# Side-chain substitutions in a minibinder against a *Nonomuraea* DUF937 domain-containing protein

Target sequence: MPRSRPGNVSRDSDRGTVLTLNDELLTQLGDSGVDQIAGMLGTDPATARKVVEAVAGTVLGGMARNAEHPDGAEALRAALDVHVDTDPFNGDVASLTRDGHSILGHVLGGQGTERAAAGLSQLACVSPGTIMKLLPLIAPMVMSLLANRVTKAHMDASALAVHLRREHDALPGALGGLLDGLLGGIFGGAVPPQGGPYDPADRQPARGAPNHDW

Starting binder sequence: SRRRRMRRRLRRMRRLIERVAKRNSKISERELRFFLILFRVFFADEADDEEVKDFKRWLASKIEKIERND

Here is the predicted structure of the unmutated complex.
């Protein structure tokens, strides 16, 4: 007979459900943070929440793709050490946005941030310029939250890769599918052969389908 | 119309801060710091506008007042 209490029904489990990193981000912003973003976007809070979810999901998805390869997972795991116990809101704005652009460059590649902003703009019906302002704000927050989880759980690079895959798979189904398409477009020219390790020697040109050296 | 859109954003931001403060009787230092971050990032292109500068000073005085009372 399993040890169970009559009150262990799903109602309490729903409120005690382990938060995804995206949900934790929204919780840390709170209703006030979401309202502030909505005010800046000129939207309602529900739309602002969806925009934050999409922006954070893109960052997480890029991290997950980088971590599919052991070298990428090791590099990300090492980069997280400088974000442990940081509060992005306690630094100046220039340092925050500089850190955010650095994170985005490593996570999405040289042109990946602009491509992400264009795709998110279409998905969220918000201008690309507005997304370009949100991305470098959200990225350090995601890094800080992830760094604290990794440290508390004593994750090595391999465990981090598994965790990122779970976080990406936990996105709401419609959002997850749309972000997979966006990330596939960002990483399409640099995707390694199927079944092989990721090759960090990336494509250099910002060309479309044609290979650089054809 | 670009200036009218900017003024609408400023009014929306002021109303939002006032609504948060009224609802909770006080706005937290973290909420105000986030307001300042968003403001600086989203209004960077209008930083020389007098209404933007006035709002920045107003917001900074609110943060300073809270920091003194901690």
């Amino acid at each position: 007979m399993p040890r169970s209490r009559p009150g262990n029904v799903s109602r309490d489990s729903d409120r005690g459900t382990v938060l995804t990193l995206n949900d934790e981000l929204l919780t840390q912003l709170g209703d006030s943070g979401v309202d502030q973003i909505a005010g800046m976007l000129g939207t309602d809070p529900a739309t602002a929440r969806k925009v934050v979810e999409a922006v954070a999901g893109t960052v997480l998805g890029g991290m997950a793709r980088n971590a599919e390869h052991p070298d990428g997972a090791e590099a990300l795991r090492a980069a997280l050490d400088v974000h442990v116990d940081t509060d992005p809101f306690n630094g100046d704005v220039a340092s925050l946005t500089r850190d955010g652009h650095s994170i985005l460059g490593h996570v999405l590649g040289g042109q990946g941030t602009e491509r992400a902003a264009a795709g998110l703009s279409q998905l969220a019906c918000v201008s690309p310029g507005t997304i370009m302002k949100l991305l470098p704000l959200i990225a350090p927050m995601v890094m800080s939250l992830l760094a604290n989880r990794v440290t508390k759980a004593h994750m090595d690079a391999s465990a981090l890769a598994v965790h990122l895959r779970r976080e990406h798979d936990a996105l709401p189904g419609a959002l997850g599918g749309l972000l997979d398409g966006l990330l596939g477009g960002i990483f399409g020219g640099a995707v390694p052969p199927q079944g092989g390790p990721y090759d960090p020697a990336d494509r250099q040109p910002a060309r479309g389908a044609p290979n650089h050296d054809w | 119309s670009r200036r009218r859109r900017m003024r609408r954003r400023l009014r929306r931001m002021r109303r939002l801060i006032e609504r948060v403060a009224k609802r909770n009787s006080k706005i937290s230092e973290r909420e105000l710091r986030f307001f300042l971050i968003l403001f600086r990032v989203f209004f960077a292109d209008e930083a020389d506008d007098e209404e933007v500068k006035d709002f920045k000073r107003w917001l900074a005085s609110k943060i300073e007042k809270i920091e003194r009372n901690d």

The target was a DUF937 domain-containing protein from *Nonomuraea*. The starting binder, a chain of 70 residues with three helices, laid its first two helices against a largely helical site. There the target offered hydrophobic side chains, including M40, F89, V93 and L137, alongside polar S32, Q36, D87 and K133.

All structures and binding effects described here came from computation rather than measurement. In each round, substitutions were made in the best design so far, called the parent sequence, and judged against it.

## 1. R23K and F43L

The first round paired R23K in helix 1 with F43L in helix 2. R23 had only grazed target D35, while F43 had rested on target M40. The binder bearing both was predicted to engage the target less tightly than the parent sequence did. It could not be placed reliably, and neither substitution could be blamed separately.

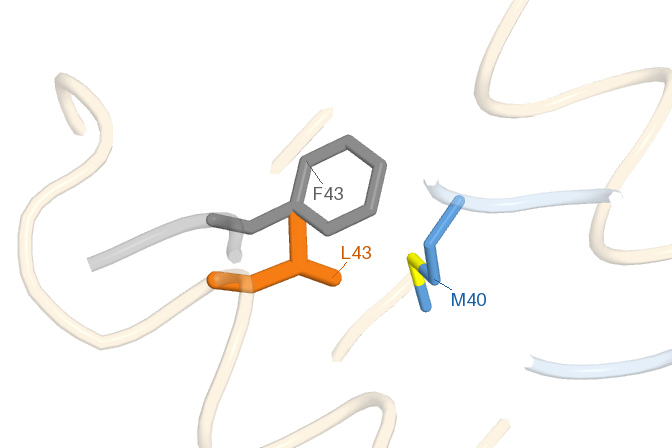
F43L near target M40, with the variant laid onto the earlier design's pose, the old side chain in gray, the new one in orange and the target in blue. Only one of the repeated predictions is pictured each time, with dashes for its possible hydrogen bonds; only those that persist from model to model count as bonds in the text.

## 2. F35M

F35M replaced a helix 2 ring that lay against target Q36, a contact accompanied by a backbone hydrogen bond. Following this substitution, the target was expected to be bound worse than by the parent sequence. No dependable pose emerged, but flexible methionine may have covered the glutamine less well than a flat ring.

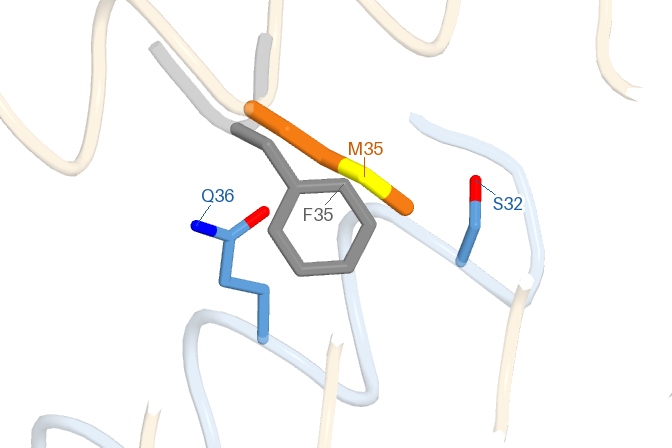
F35M beside target S32 and Q36.

## 3. V20I

V20I enlarged a helix 1 residue that had no persistent target contact. The variant was predicted to be affinity-enhancing and became the parent sequence. I20 only brushed target S32, so the benefit may have owed more to isoleucine's greater preference for helices.

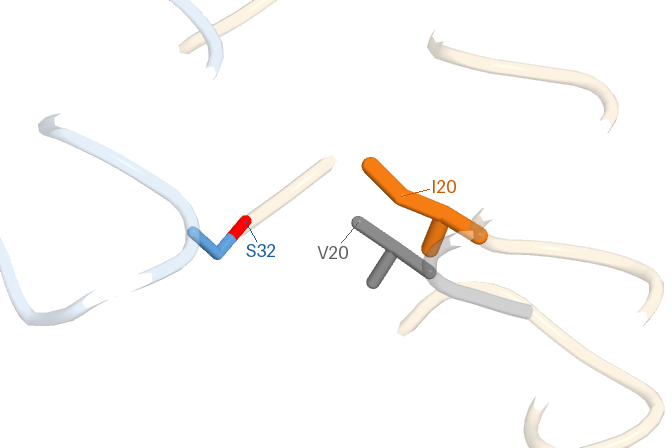
V20I near target S32.

## 4. F35N

F35N put a small polar amide in place of the ring lying on target Q36. The computed verdict on binding was unfavorable, and the variant's placement was uncertain. Together with F35M, this suggested that the position benefited from a broad aromatic surface.

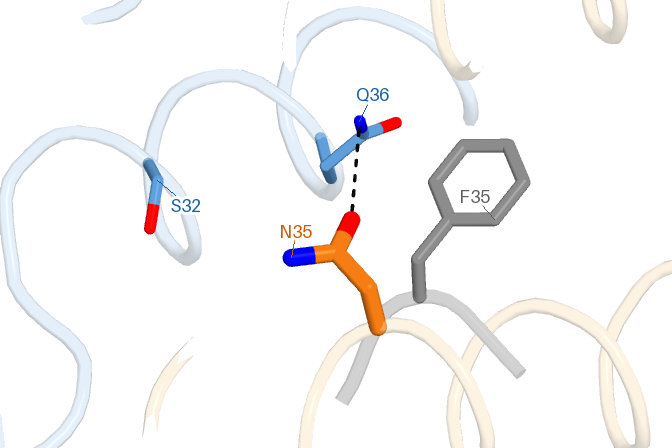
F35N beside target S32 and Q36.

## 5. F42V

F42V shortened a helix 2 side chain nestled among target M40, T130, K133 and L134, where it also had a backbone hydrogen bond with K133. The substitution was expected to weaken the complex greatly. Its new contacts could not be assigned, although valine was probably too short to span that patch.

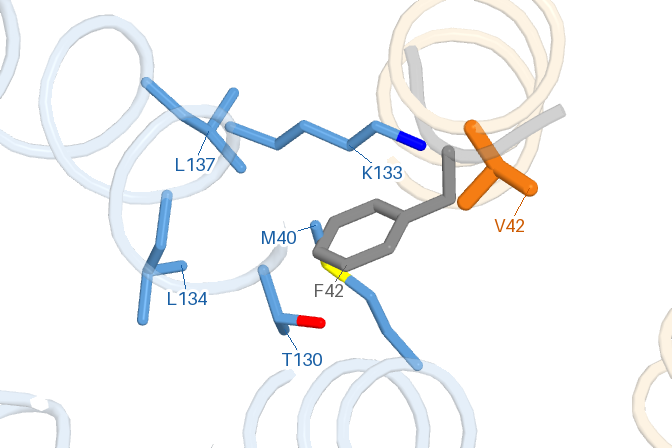
F42V among target M40, T130, K133, L134 and L137.

## 6. R40L

R40L removed the charge from a helix 2 residue that leaned on target V93. The binder bearing it was modelled as engaging the target far less tightly than the parent sequence did. No trustworthy pose was available to explain the size of the loss. Arginine's reach or polar tip may have mattered beyond that nonpolar contact.

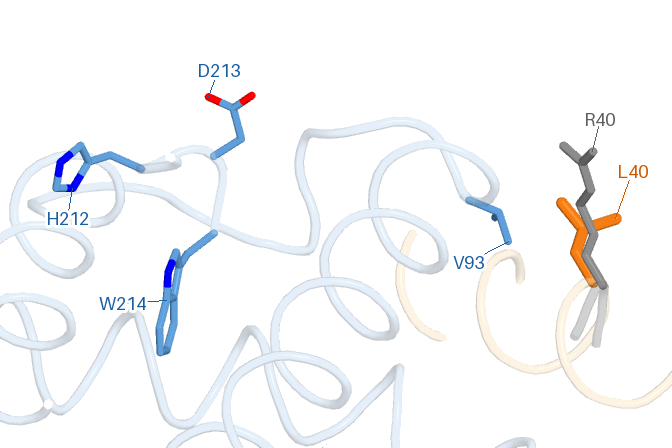
R40L with target V93, H212, D213 and W214.

## 7. R19A

R19A trimmed a helix 1 arginine that made no lasting contact with the target. Following this change, the target was predicted to be bound better, and A19 was carried forward. Alanine made no lasting contact either, so the interface did not explain the gain. It may have steadied the helix and eased repulsion in an arginine-rich stretch.

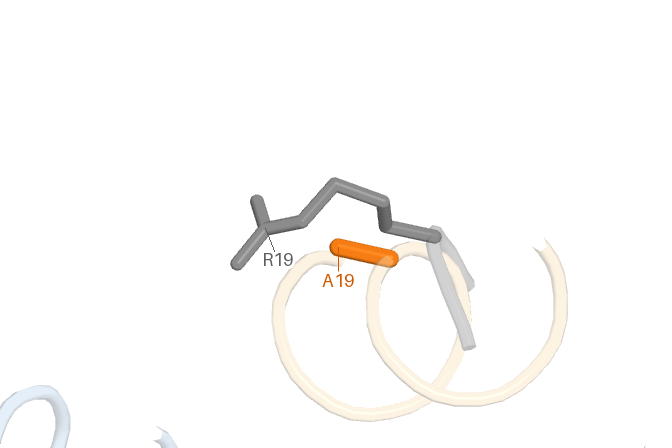
R19A, with no target residue close enough to be drawn.

## 8. L38Y

L38Y introduced a phenol ring into helix 2, where leucine had fitted against target Q36, I37 and M40. The prediction marked this variant as strongly affinity-lowering, and gave it no clear binding arrangement. Tyrosine's bulk and hydroxyl group plausibly disrupted a fit that depended on leucine's shape.

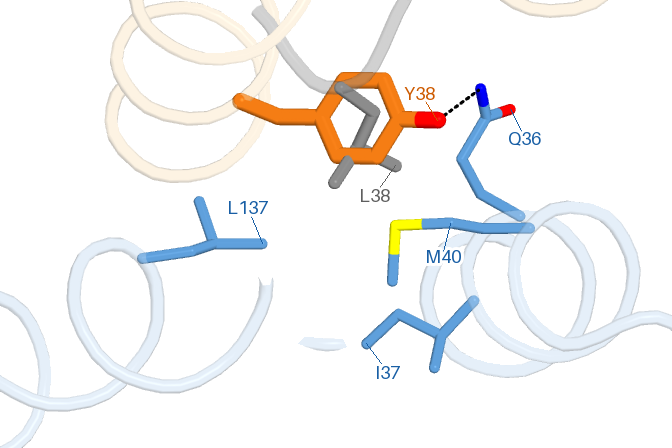
L38Y among target Q36, I37, M40 and L137.

## 9. M13L and K65E

This round combined M13L in helix 1 with K65E in helix 3. M13 had touched target M40, whereas K65 had no regular partner on the target. The computed binding verdict was favorable, and both substitutions entered the parent sequence.

L13 reached target G39 as well as M40, while E65 stayed outside the interface. Elsewhere, binder R30 stopped packing against target F89, and binder F42 lost target T130. A better leucine fit or a reduction in the binder's positive charge could have helped, but the two were not tested apart.

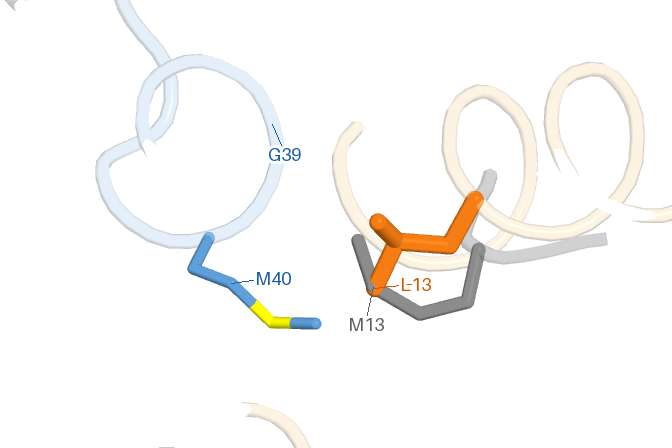
M13L against target G39 and M40.

## 10. E31K

E31K reversed a charge in helix 2. The glutamate had touched and hydrogen-bonded to target S32, and shared a backbone hydrogen bond with target Q36. The substitution was expected to weaken the complex.

K31 retained the packing and the backbone bond, and binder I20 gained contact with target Q36, but the hydrogen bond to S32 disappeared. That loss was a likely cause, since glutamate's side chain can accept a bond from a serine hydroxyl and lysine's cannot.

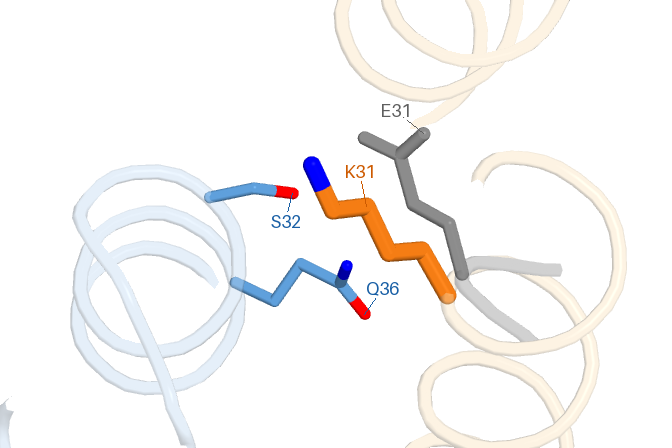
E31K beside target S32 and Q36.

## 11. F35G and F42A

F35G and F42A removed two rings from helix 2. F35 had covered target Q36 and M40, and F42 had contacted target M40, L41, K133 and L134. The binder bearing both was predicted to hold the target far less tightly than the parent sequence did.

G35 scarcely reached Q36, and A42 kept only M40 and the backbone bond with K133. Binder L13 and L16 also lost contacts, and gains at binder I20, R30 and I37 did not compensate. Lost hydrophobic surface and a helix loosened by glycine may both have contributed.

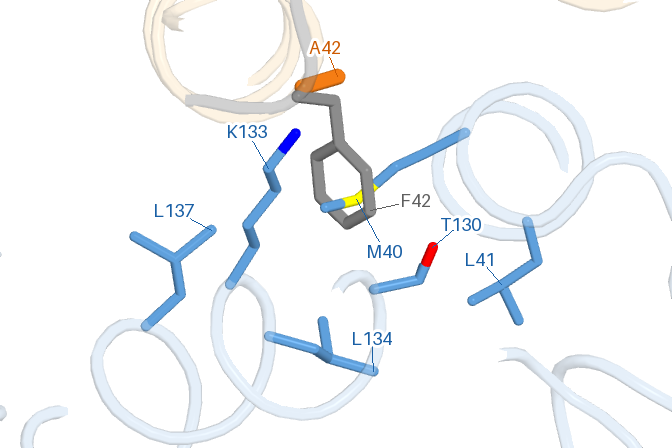
F42A with target M40, L41, T130, K133, L134 and L137.

## 12. F34G

F34G deleted a helix 2 side chain lodged among target L29, G33, Q36, I37 and F89. Following this substitution, the target was expected to be bound far worse than by the parent sequence. The complex could not be modelled with confidence. Glycine presumably left the space over target G33 empty and made the binder helix more flexible.

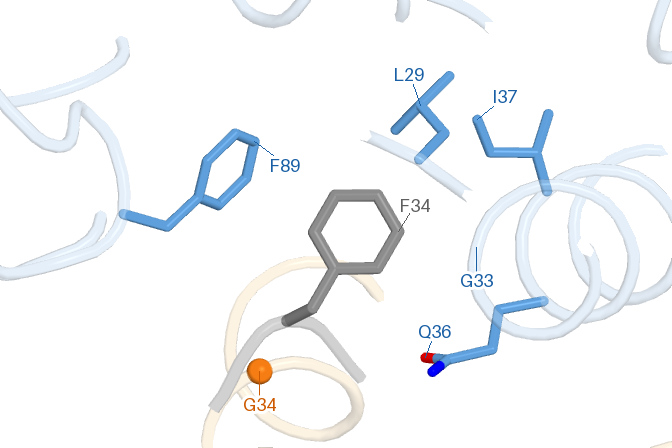
F34G, laid onto the earlier design's pose, among target L29, G33, Q36, I37 and F89.

## 13. R12N, I37Y and L38V

R12N in helix 1 accompanied I37Y and L38V in helix 2. R12 had touched target G39 and hydrogen-bonded to the backbone of target T43. Binder I37 had rested on target F89, V93 and L96, and binder L38 on target Q36, I37 and M40.

The variant was classed as strongly affinity-lowering in the prediction, with no reliable pose. Tyrosine may have crowded one hydrophobic patch while valine underfilled the other, but no single substitution could be held responsible.

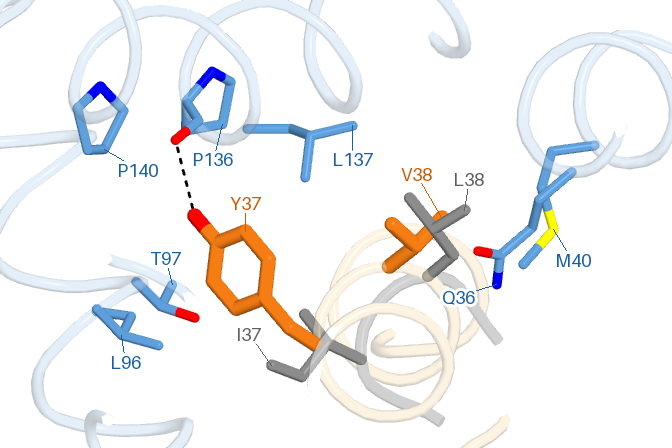
I37Y and L38V with target Q36, M40, L96, T97, P136, L137 and P140.

## 14. L36Y, A60L and D70A

L36Y in helix 2, A60L in helix 3 and D70A at the chain's end changed residues that had no sustained target contact. The computed binding verdict was highly favorable, and all three were retained.

Y36 now lay against target V93, while L60 and A70 remained off the interface. Binder F39 and R40 gained contact with target W214, and R40 hydrogen-bonded to the backbone of target H212, although binder L16 lost target Q36. Recruiting the target's C-terminal tail probably accounted for the gain, which could be credited only to the three substitutions as a group.

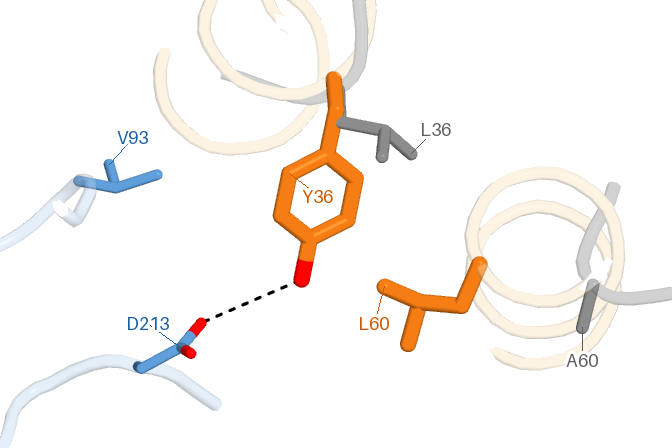
L36Y and A60L with target V93 and D213.

## 15. F42I

F42I placed a branched aliphatic side chain where the ring had met target M40, L41, K133 and L134. It was expected to weaken the complex severely.

Of those partners, I42 kept only K133, and binder V41 lost target L137. Neither a new contact from binder L38 to L137 nor a salt bridge from binder D45 to K133 made up the difference. As with valine and alanine, a nonpolar side chain apparently did not suffice without phenylalanine's reach.

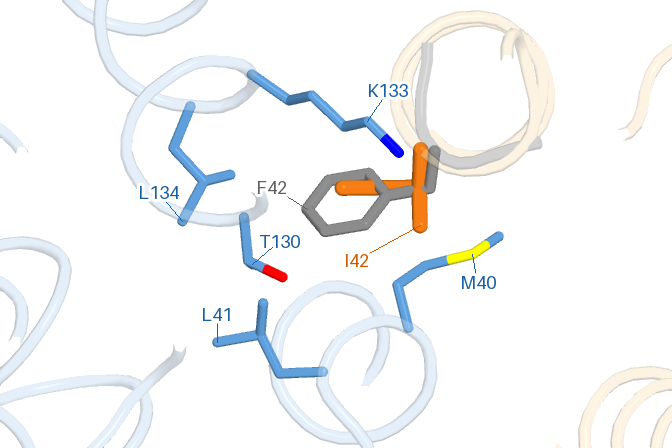
F42I among target M40, L41, T130, K133 and L134.

## 16. R30K, R40M and D45M

R30K and R40M in helix 2 were combined with D45M in the following loop. R30 had formed a salt bridge with target D87 and touched target F89. R40 had lain against target V93 and W214 while bonding to the H212 backbone, and D45 had merely skimmed target K133. The binder bearing all three was predicted to engage the target far less tightly than the parent sequence did.

K30 and M45 made no stable target contacts, and binder M40 kept the packing without the hydrogen bond. Binder V52 and K56 lost their hold on target W214, although binder I37 regained target V93. Loss of the arginines' polar interactions was a plausible cause, consistent with R40L, but the individual effects remained unresolved.

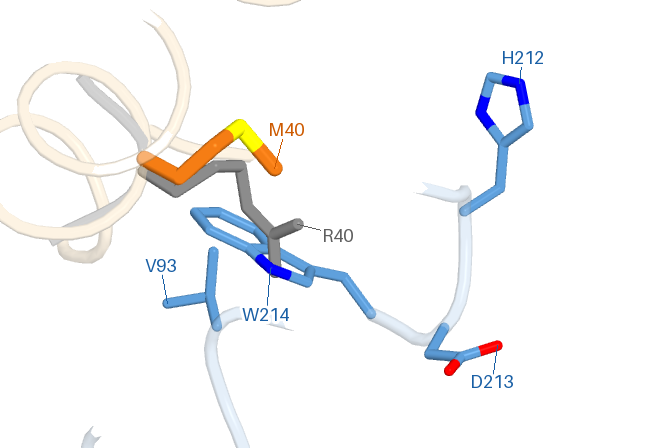
R40M with target V93, H212, D213 and W214.

## What the target wanted from a binder

The best design came from round 14 and carried M13L, R19A, V20I, L36Y, A60L, K65E and D70A. It was predicted to bind far better than the starting design, and its interface was modelled with confidence.

Final binder sequence: SRRRRMRRRLRRLRRLIEAIAKRNSKISERELRFFYILFRVFFADEADDEEVKDFKRWLLSKIEEIERNA

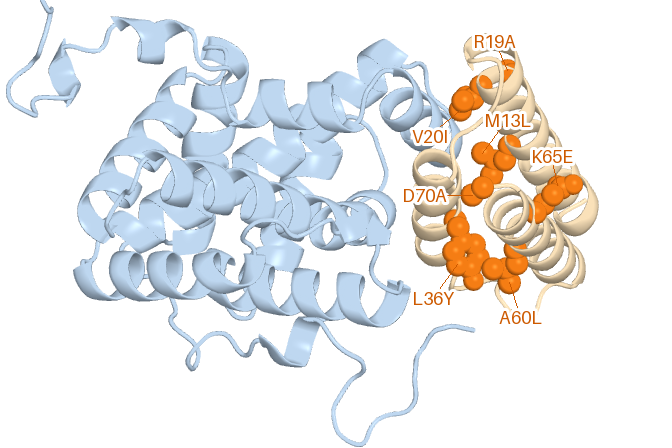
The whole final complex, with the target in pale blue, the binder in pale orange and the side chains that differ from the start as orange spheres.

The predictions favored an interface carried by binder helix 2. Phenylalanine suited position 34, between target L29 and F89, position 35, over target Q36 and M40, and position 42, against target M40, L41 and L134. Aliphatic binder residues I37, L38 and V41 completed this face, with L13 contributing from helix 1.

Around that core, the favored binder kept E31 to hydrogen-bond with target S32, R30 to pair with target D87, and R40 to reach the backbone of target H212. It also placed Y36 on target V93 and gathered F39, R40, A47, V52 and K56 around target W214. Alanine at position 19 and isoleucine at 20 helped despite little or no contact.

The predictions argued against smaller or nonaromatic replacements for the three central phenylalanines, tyrosine at position 38, charge reversal at 31, and a purely hydrophobic side chain at 40.